Target, replication protein RepA from Candidatus Thorarchaeota: MAEEKSYSRRKPSKLMRIRDLSAKITEPVRIMGIVVDSSPGSAVIQDIFDDVKKAKKIQVSVEGTLEIKHKYMLIGEVTEKKIEGGKELRLNATIAHNIDTFDIALYKEALEMEEQVTRSMIG

Starting nanobody: QVQLVESGGGMVQPGGSLRLSCAASGFTVSDFIMSWVRRAPGKGPEWVSTISSLDGYTYYADSVKGRFTISRDNAKNTLYLQMNSLKPEDTALYYCAREVIGVYSDDPYGHWGQGTQVTVSS

The predicted pose of the binder on its target:
Amino acid sequence: MAEEKSYSRRKPSKLMRIRDLSAKITEPVRIMGIVVDSSPGSAVIQDIFDDVKKAKKIQVSVEGTLEIKHKYMLIGEVTEKKIEGGKELRLNATIAHNIDTFDIALYKEALEMEEQVTRSMIG
Amino acid sequence: QVQLVESGGGMVQPGGSLRLSCAASGFTVSDFIMSWVRRAPGKGPEWVSTISSLDGYTYYADSVKGRFTISRDNAKNTLYLQMNSLKPEDTALYYCAREVIGVYSDDPYGHWGQGTQVTVSS
Repeated sequence: MAEEKSYSRRKPSKLMRIRDLSAKITEPVRIMGIVVDSSPGSAVIQDIFDDVKKAKKIQVSVEGTLEIKHKYMLIGEVTEKKIEGGKELRLNATIAHNIDTFDIALYKEALEMEEQVTRSMIG
Repeated sequence: QVQLVESGGGMVQPGGSLRLSCAASGFTVSDFIMSWVRRAPGKGPEWVSTISSLDGYTYYADSVKGRFTISRDNAKNTLYLQMNSLKPEDTALYYCAREVIGVYSDDPYGHWGQGTQVTVSS
């Protein structure tokens, strides 16, 4: 058939909670979070799906400057960087989309169904 | 060596005000996300307020919004918490903390001081 109809919901990335990220992940990941600190090229993202008291934060490299206090979906590669006292994870984001208008609860529910709930047929 | 020293606590009547201070040494306060956390008798730690490293961005717990204001003075390397309209439920030991950014740490507040006691009672 023409090109393989491979577009599927499996690309490009799996939605993950920040608390579950690890240096063993080699494929791009997707996170959703609130910007709690920002500067040109860098941001600190707090997981949107966790309780504020428990939500972990990750440093993200990203093109441009994300808007602090706003919600974003970020896609990128997890890397590990040496810091004073050990190591820590970073996300090198290639995609950052503002999601302030998303119905986060509905989106989360659809993703947890994993595949056929919203069956994205379109490519 | 990172140190945080809280001060400014005391006893105050309901409706009163206090300003807490947190003198920092060993690092520049404006380079980090800084928070106030409190521990009431018999309870675990409760997040109160956070100020980002970028000026002008602050966050507050619902229970203190409109009454408390976090700020910092970069020249003095000091963090503040202005507390107005104090209530008995604000009674707690108040700590300032430098937040840990990362996935590996189980403690979101890697450095904090000894705390300063705030007691609100008639």

The site consists mostly of β-strands. The nanobody's CDR2 meets target V36, D37, I68 and K69, while I33 of CDR1 rests against target D37 and V44. CDR3 runs along target K56 to Q59 and reaches I18, R19, E80 and K87 to L89. Numbering is sequential along each chain and follows no antibody scheme. The structures are computed, and every binding outcome is inferred from them without measurement.

Y57F is predicted to hold binding steady. This CDR2 residue lies against target I68 as either tyrosine or phenylalanine, which suggests that the hydroxyl adds little in the starting pose. The starting design is retained.

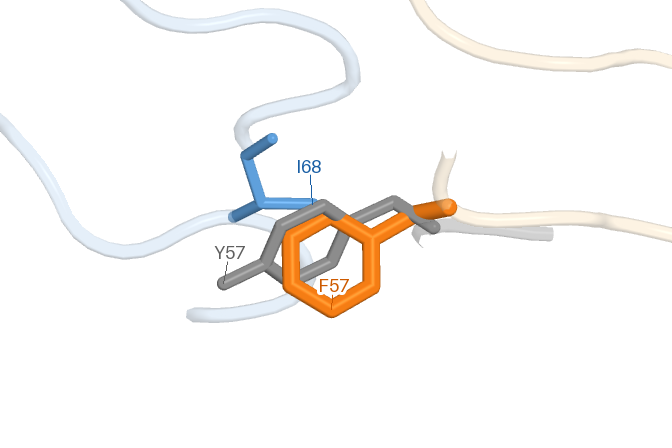
Y57F beside target I68, with the old side chain in gray, the new one in orange and the target in blue. The close-ups each come from a single predicted structure, whose polar contacts are dashed; only those that persist from model to model count as bonds in the text.

V103L appears to leave predicted affinity lower. In CDR3, the valine contacts target I18, R19 and L89, and its backbone hydrogen-bonds to target K56 and E88. The mutant cannot be placed reliably on the target, so crowding by the longer leucine is only a possible explanation.

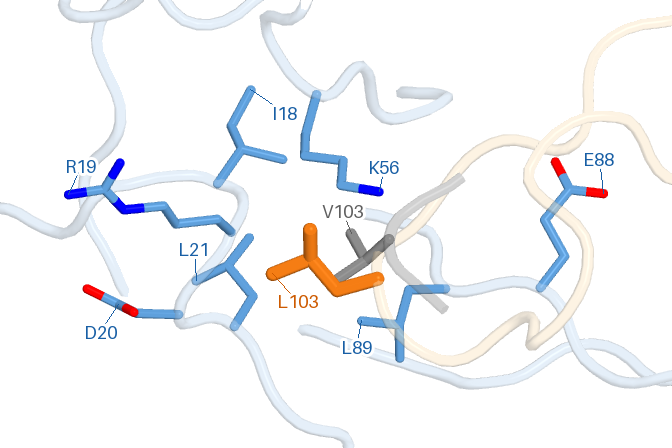
V103L with target I18, R19, K56, E88 and L89.

The Y104D mutant is expected to bind less avidly than the starting design. The CDR3 tyrosine hydrogen-bonds to target E80, lies against E80, K87, E88 and L89, and bonds to E88 through its backbone. The mutant's pose is uncertain, but aspartate removes the ring and would bring a negative charge near two glutamates, which may repel it.

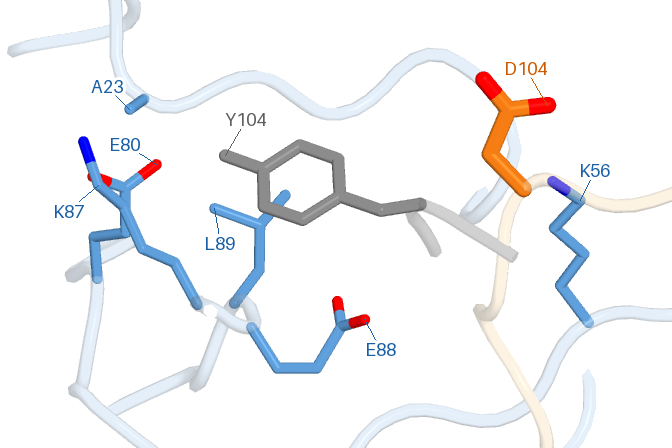
Y104D laid onto the earlier pose, with target E80, K87, E88 and L89.

Incorporating S52I is predicted to reduce affinity. The small CDR2 serine sits against target D37. No dependable pose emerges with isoleucine, although a bulky, nonpolar side chain is plausibly a poor neighbour for that carboxylate.

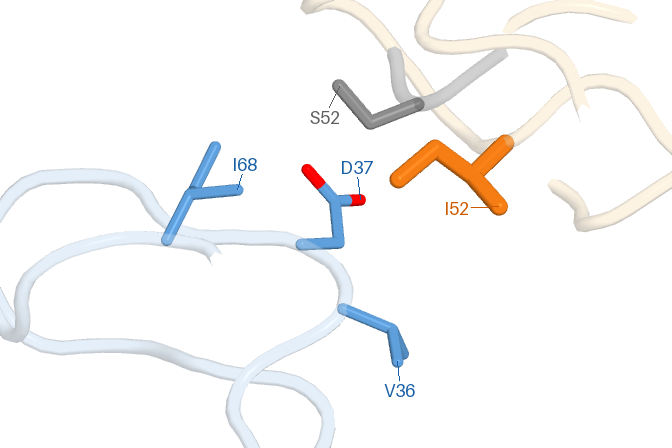
S52I with target V36, D37 and I68.

Next to the starting design, G102D is modelled to bind worse. This CDR3 glycine forms a backbone-to-backbone hydrogen bond with target K57. The mutant's contacts cannot be assigned with confidence, but such a close approach of the two chains may leave little room for a side chain.

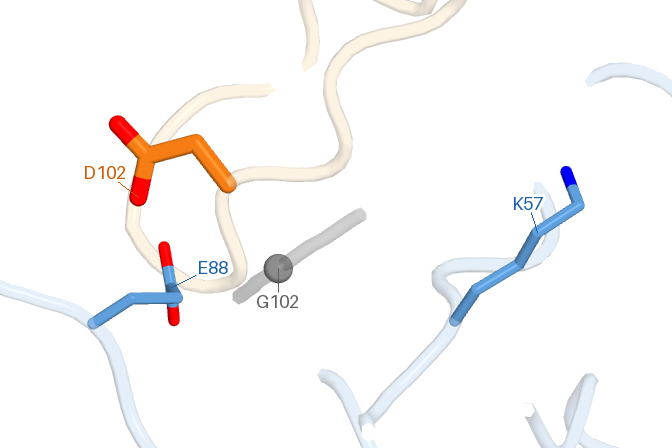
G102D laid onto the earlier pose, with target K57 and E88.

For D55S, the prediction is greatly enhanced binding. The CDR2 aspartate has no stable target contact, whereas serine hydrogen-bonds to target D37 through both its side chain and its backbone. A likely reason for the gain is that a hydrogen-bond donor replaces a charge that repels D37.

The pose also shifts. Binder S52 gains a hydrogen bond to target D37, binder L54 settles against the same residue, and binder F32 reaches target I83. In exchange, binder S53 loses its side-chain bond to D37, and binder I33 draws away from target D37 and V44. D55S is carried forward as the best design so far.

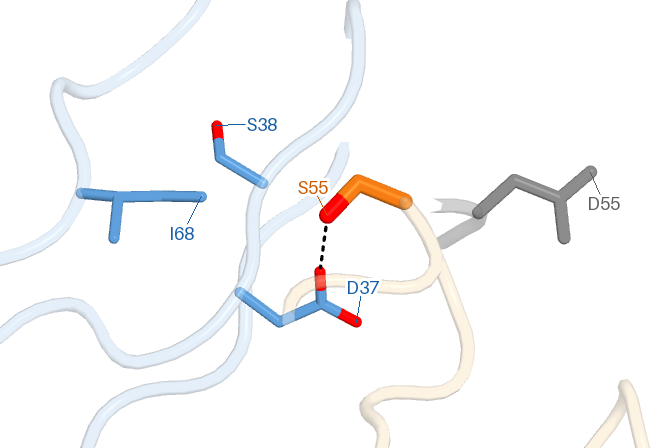
D55S with target D37, S38 and I68, the old binder laid onto the new pose.

With V103G added, predicted binding improves. Glycine gives up the valine's packing against target I18, R19 and L89, and makes a backbone hydrogen bond to target K56 that valine lacks in the shifted pose. Binder I101 also loses contact with target V44. Together with the earlier leucine result, this suggests that backbone placement matters more here than hydrophobic bulk. D55S/V103G becomes the best design so far.

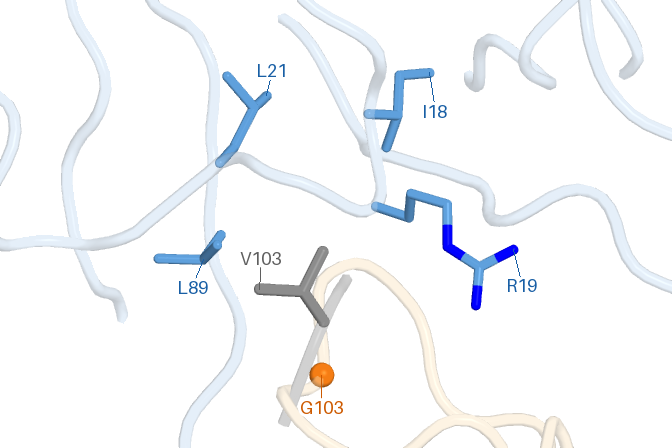
V103G with target I18, R19, L21 and L89.

G102T appears to leave computed affinity far lower. Threonine keeps the backbone bond to target K57 but loses the one that glycine now makes to target L89. Also lost are the bonds from binder G103 to target K56 and from binder Y57 to target K69, and the contact of binder V2 with target E84. As with aspartate, a side chain here probably keeps CDR3 from seating properly.

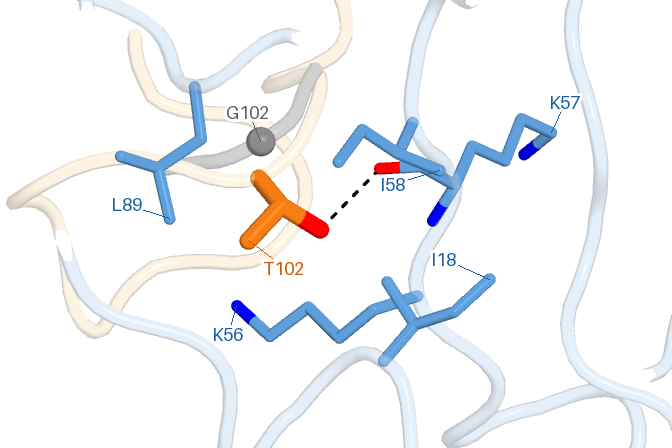
G102T with target I18, K56, K57, I58 and L89.

The F32H mutant is expected to bind less avidly than the best design so far. The CDR1 phenylalanine leans on target I83, whereas histidine only grazes I83 and E84. The smaller, more polar ring is presumably a poorer match for the aliphatic isoleucine.

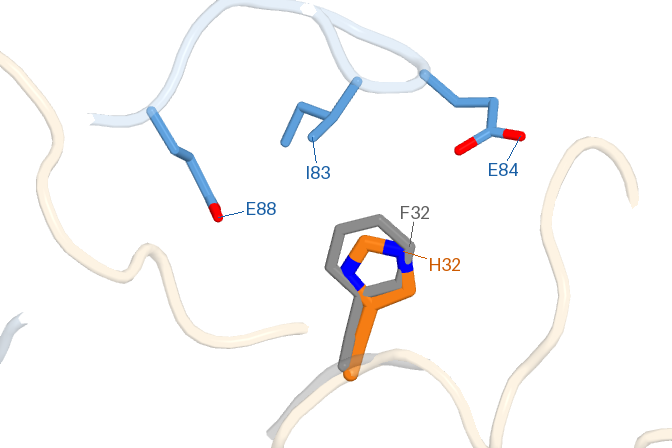
F32H with target I83, E84 and E88.

Incorporating Y57N reduces predicted affinity. In the current pose, the tyrosine covers target I68 and K69 and hydrogen-bonds to K69, while asparagine keeps only a marginal contact with I68. Binder Y59 loses its packing against target V36, although binder L54 gains contact with target V44. Since phenylalanine is tolerated in the starting design, the aromatic ring seems to be the useful feature.

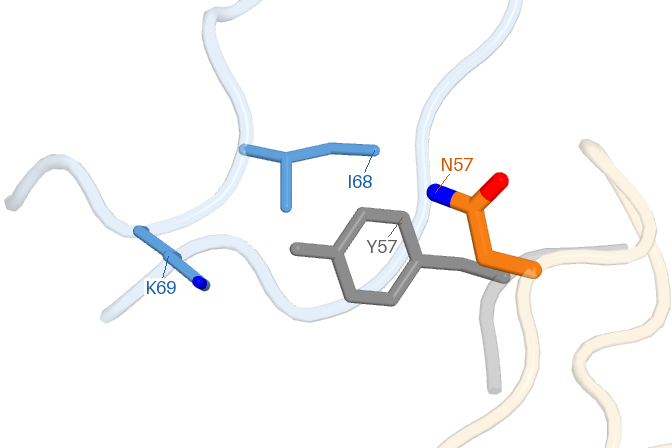
Y57N with target I68 and K69.

Next to the best design so far, I33F is modelled to bind better. After the pose shift, this CDR1 isoleucine only brushes target V44 and K57. Phenylalanine packs against both and extends to target V36 and D37, and binder I101 regains contact with V44. The larger ring appears to fill a gap above the target's strands. The mutation is kept, giving I33F/D55S/V103G.

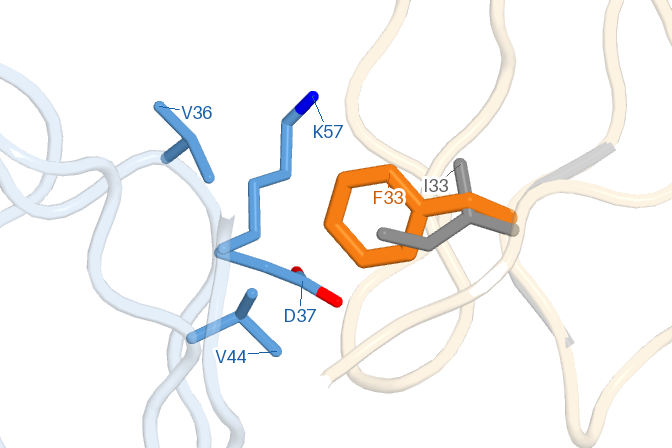
I33F with target V36, D37, V44 and K57.

For L54I, the prediction is sharply reduced binding. Both CDR2 residues make a backbone hydrogen bond to target D37 and touch D37, S42 and A43, and isoleucine merely exchanges target S38 for S39. Branching at the β-carbon may fit this surface poorly, but the contacts do not explain so large a loss.

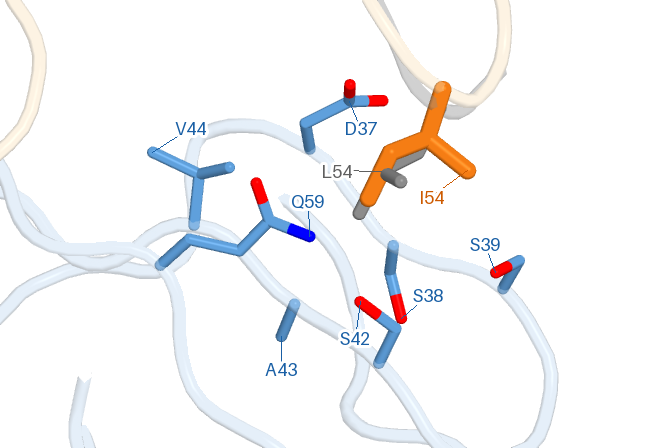
L54I with target D37, S38, S39, S42 and A43.

With I101L, predicted binding holds steady. This CDR3 position keeps its packing against target V44 and K57 and its backbone bond to target E88, while trading side-chain contacts with I58 and Q59 for E88. Binder L54 gains target V44, and binder Y104 packs against target E80 in place of S22. The backbone bonds from binder G102 to target L89 and from binder G103 to target K56 disappear. The gains and losses seem to cancel, and isoleucine is retained.

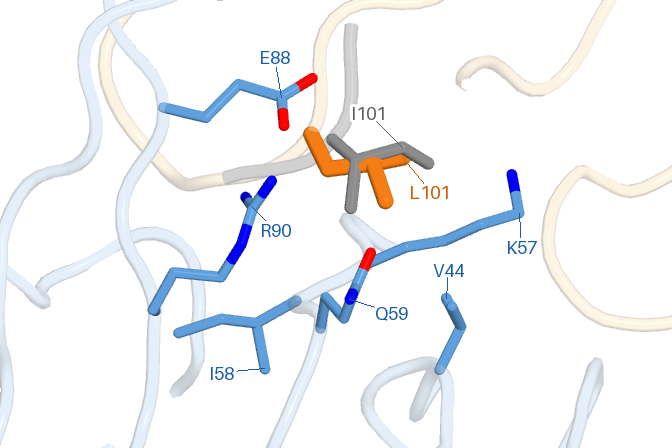
I101L with target V44, K57, I58, Q59 and E88.

L54N appears to leave modelled affinity much lower. Asparagine adds a side-chain hydrogen bond to target D37 but gives up packing against S38, S42 and A43. Binder V2 and F27 lose target E84, and binder F32 loses target I83. New contacts from binder V100 to target E88 and from binder Y104 to target K87 evidently do not compensate. Taken with L54I, this points to a need for leucine's particular shape as well as its nonpolar character.

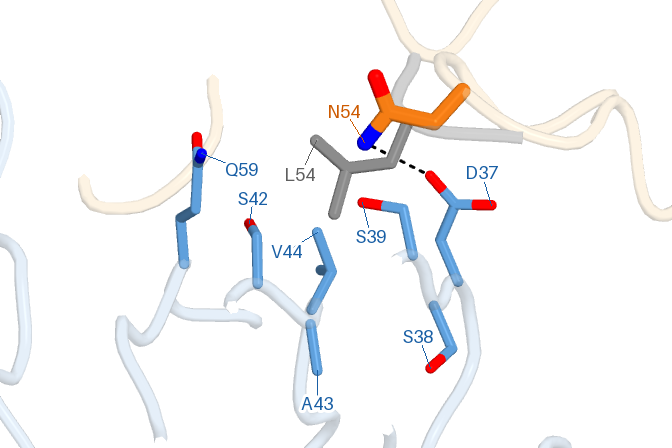
L54N with target D37, S38, S42 and A43.

The Y104K mutant is expected to bind about as well as the best design so far. Lysine keeps the backbone bond to target K56, but loses the tyrosine's packing against target S22 and L89 and its hydrogen bonds to E80 and the A23 backbone. Binder I101 also loses target Q59. A positive charge near the target's glutamates may offset these losses, which would fit the poorer result with aspartate, although no salt bridge is seen. Tyrosine is retained.

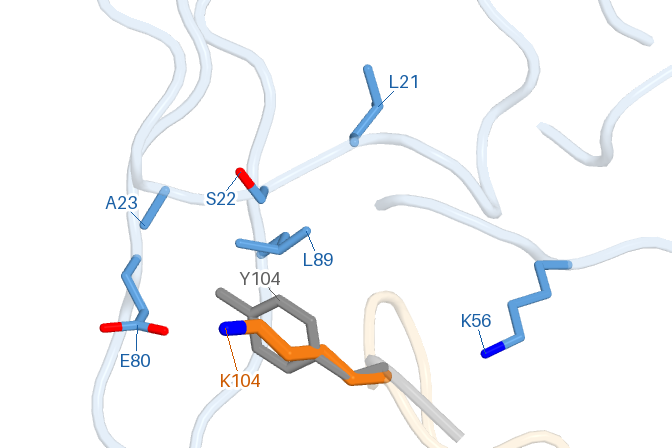
Y104K with target S22, A23, K56, E80 and L89.

The best design overall is I33F/D55S/V103G, which is predicted to bind far better than the starting nanobody and has a confidently modelled interface.

Final nanobody: QVQLVESGGGMVQPGGSLRLSCAASGFTVSDFFMSWVRRAPGKGPEWVSTISSLSGYTYYADSVKGRFTISRDNAKNTLYLQMNSLKPEDTALYYCAREVIGGYSDDPYGHWGQGTQVTVSS

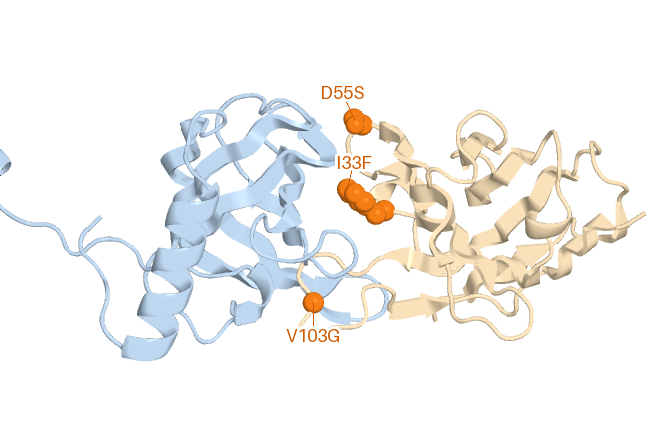
The final complex, with the target in pale blue, the binder in pale orange and the side chains that differ from the start as orange spheres.

The predictions favor a binder that surrounds target D37 with small, neutral hydrogen-bond donors. In CDR2, these are the serines at 52 and 55, supported by the backbone of residues 53 to 55. Around this polar centre, the preferred packing residues are leucine at binder 54, phenylalanine at binder 33 over target V36 and V44, phenylalanine at binder 32 against target I83, and an aromatic ring at binder 57 against target I68.

In CDR3, the predictions favor close backbone contact, with glycines at 102 and 103 bonding to target K56, K57 and L89. Binder E99 adds a salt bridge to target K57, although no mutant tests it. Binder position 101 accepts isoleucine or leucine, and 104 accepts tyrosine or lysine. The binder residues to avoid are aspartate at 55 or 104, bulkier side chains at 52, 102 or 103, smaller polar replacements for the rings at 32 and 57, and isoleucine or asparagine at 54.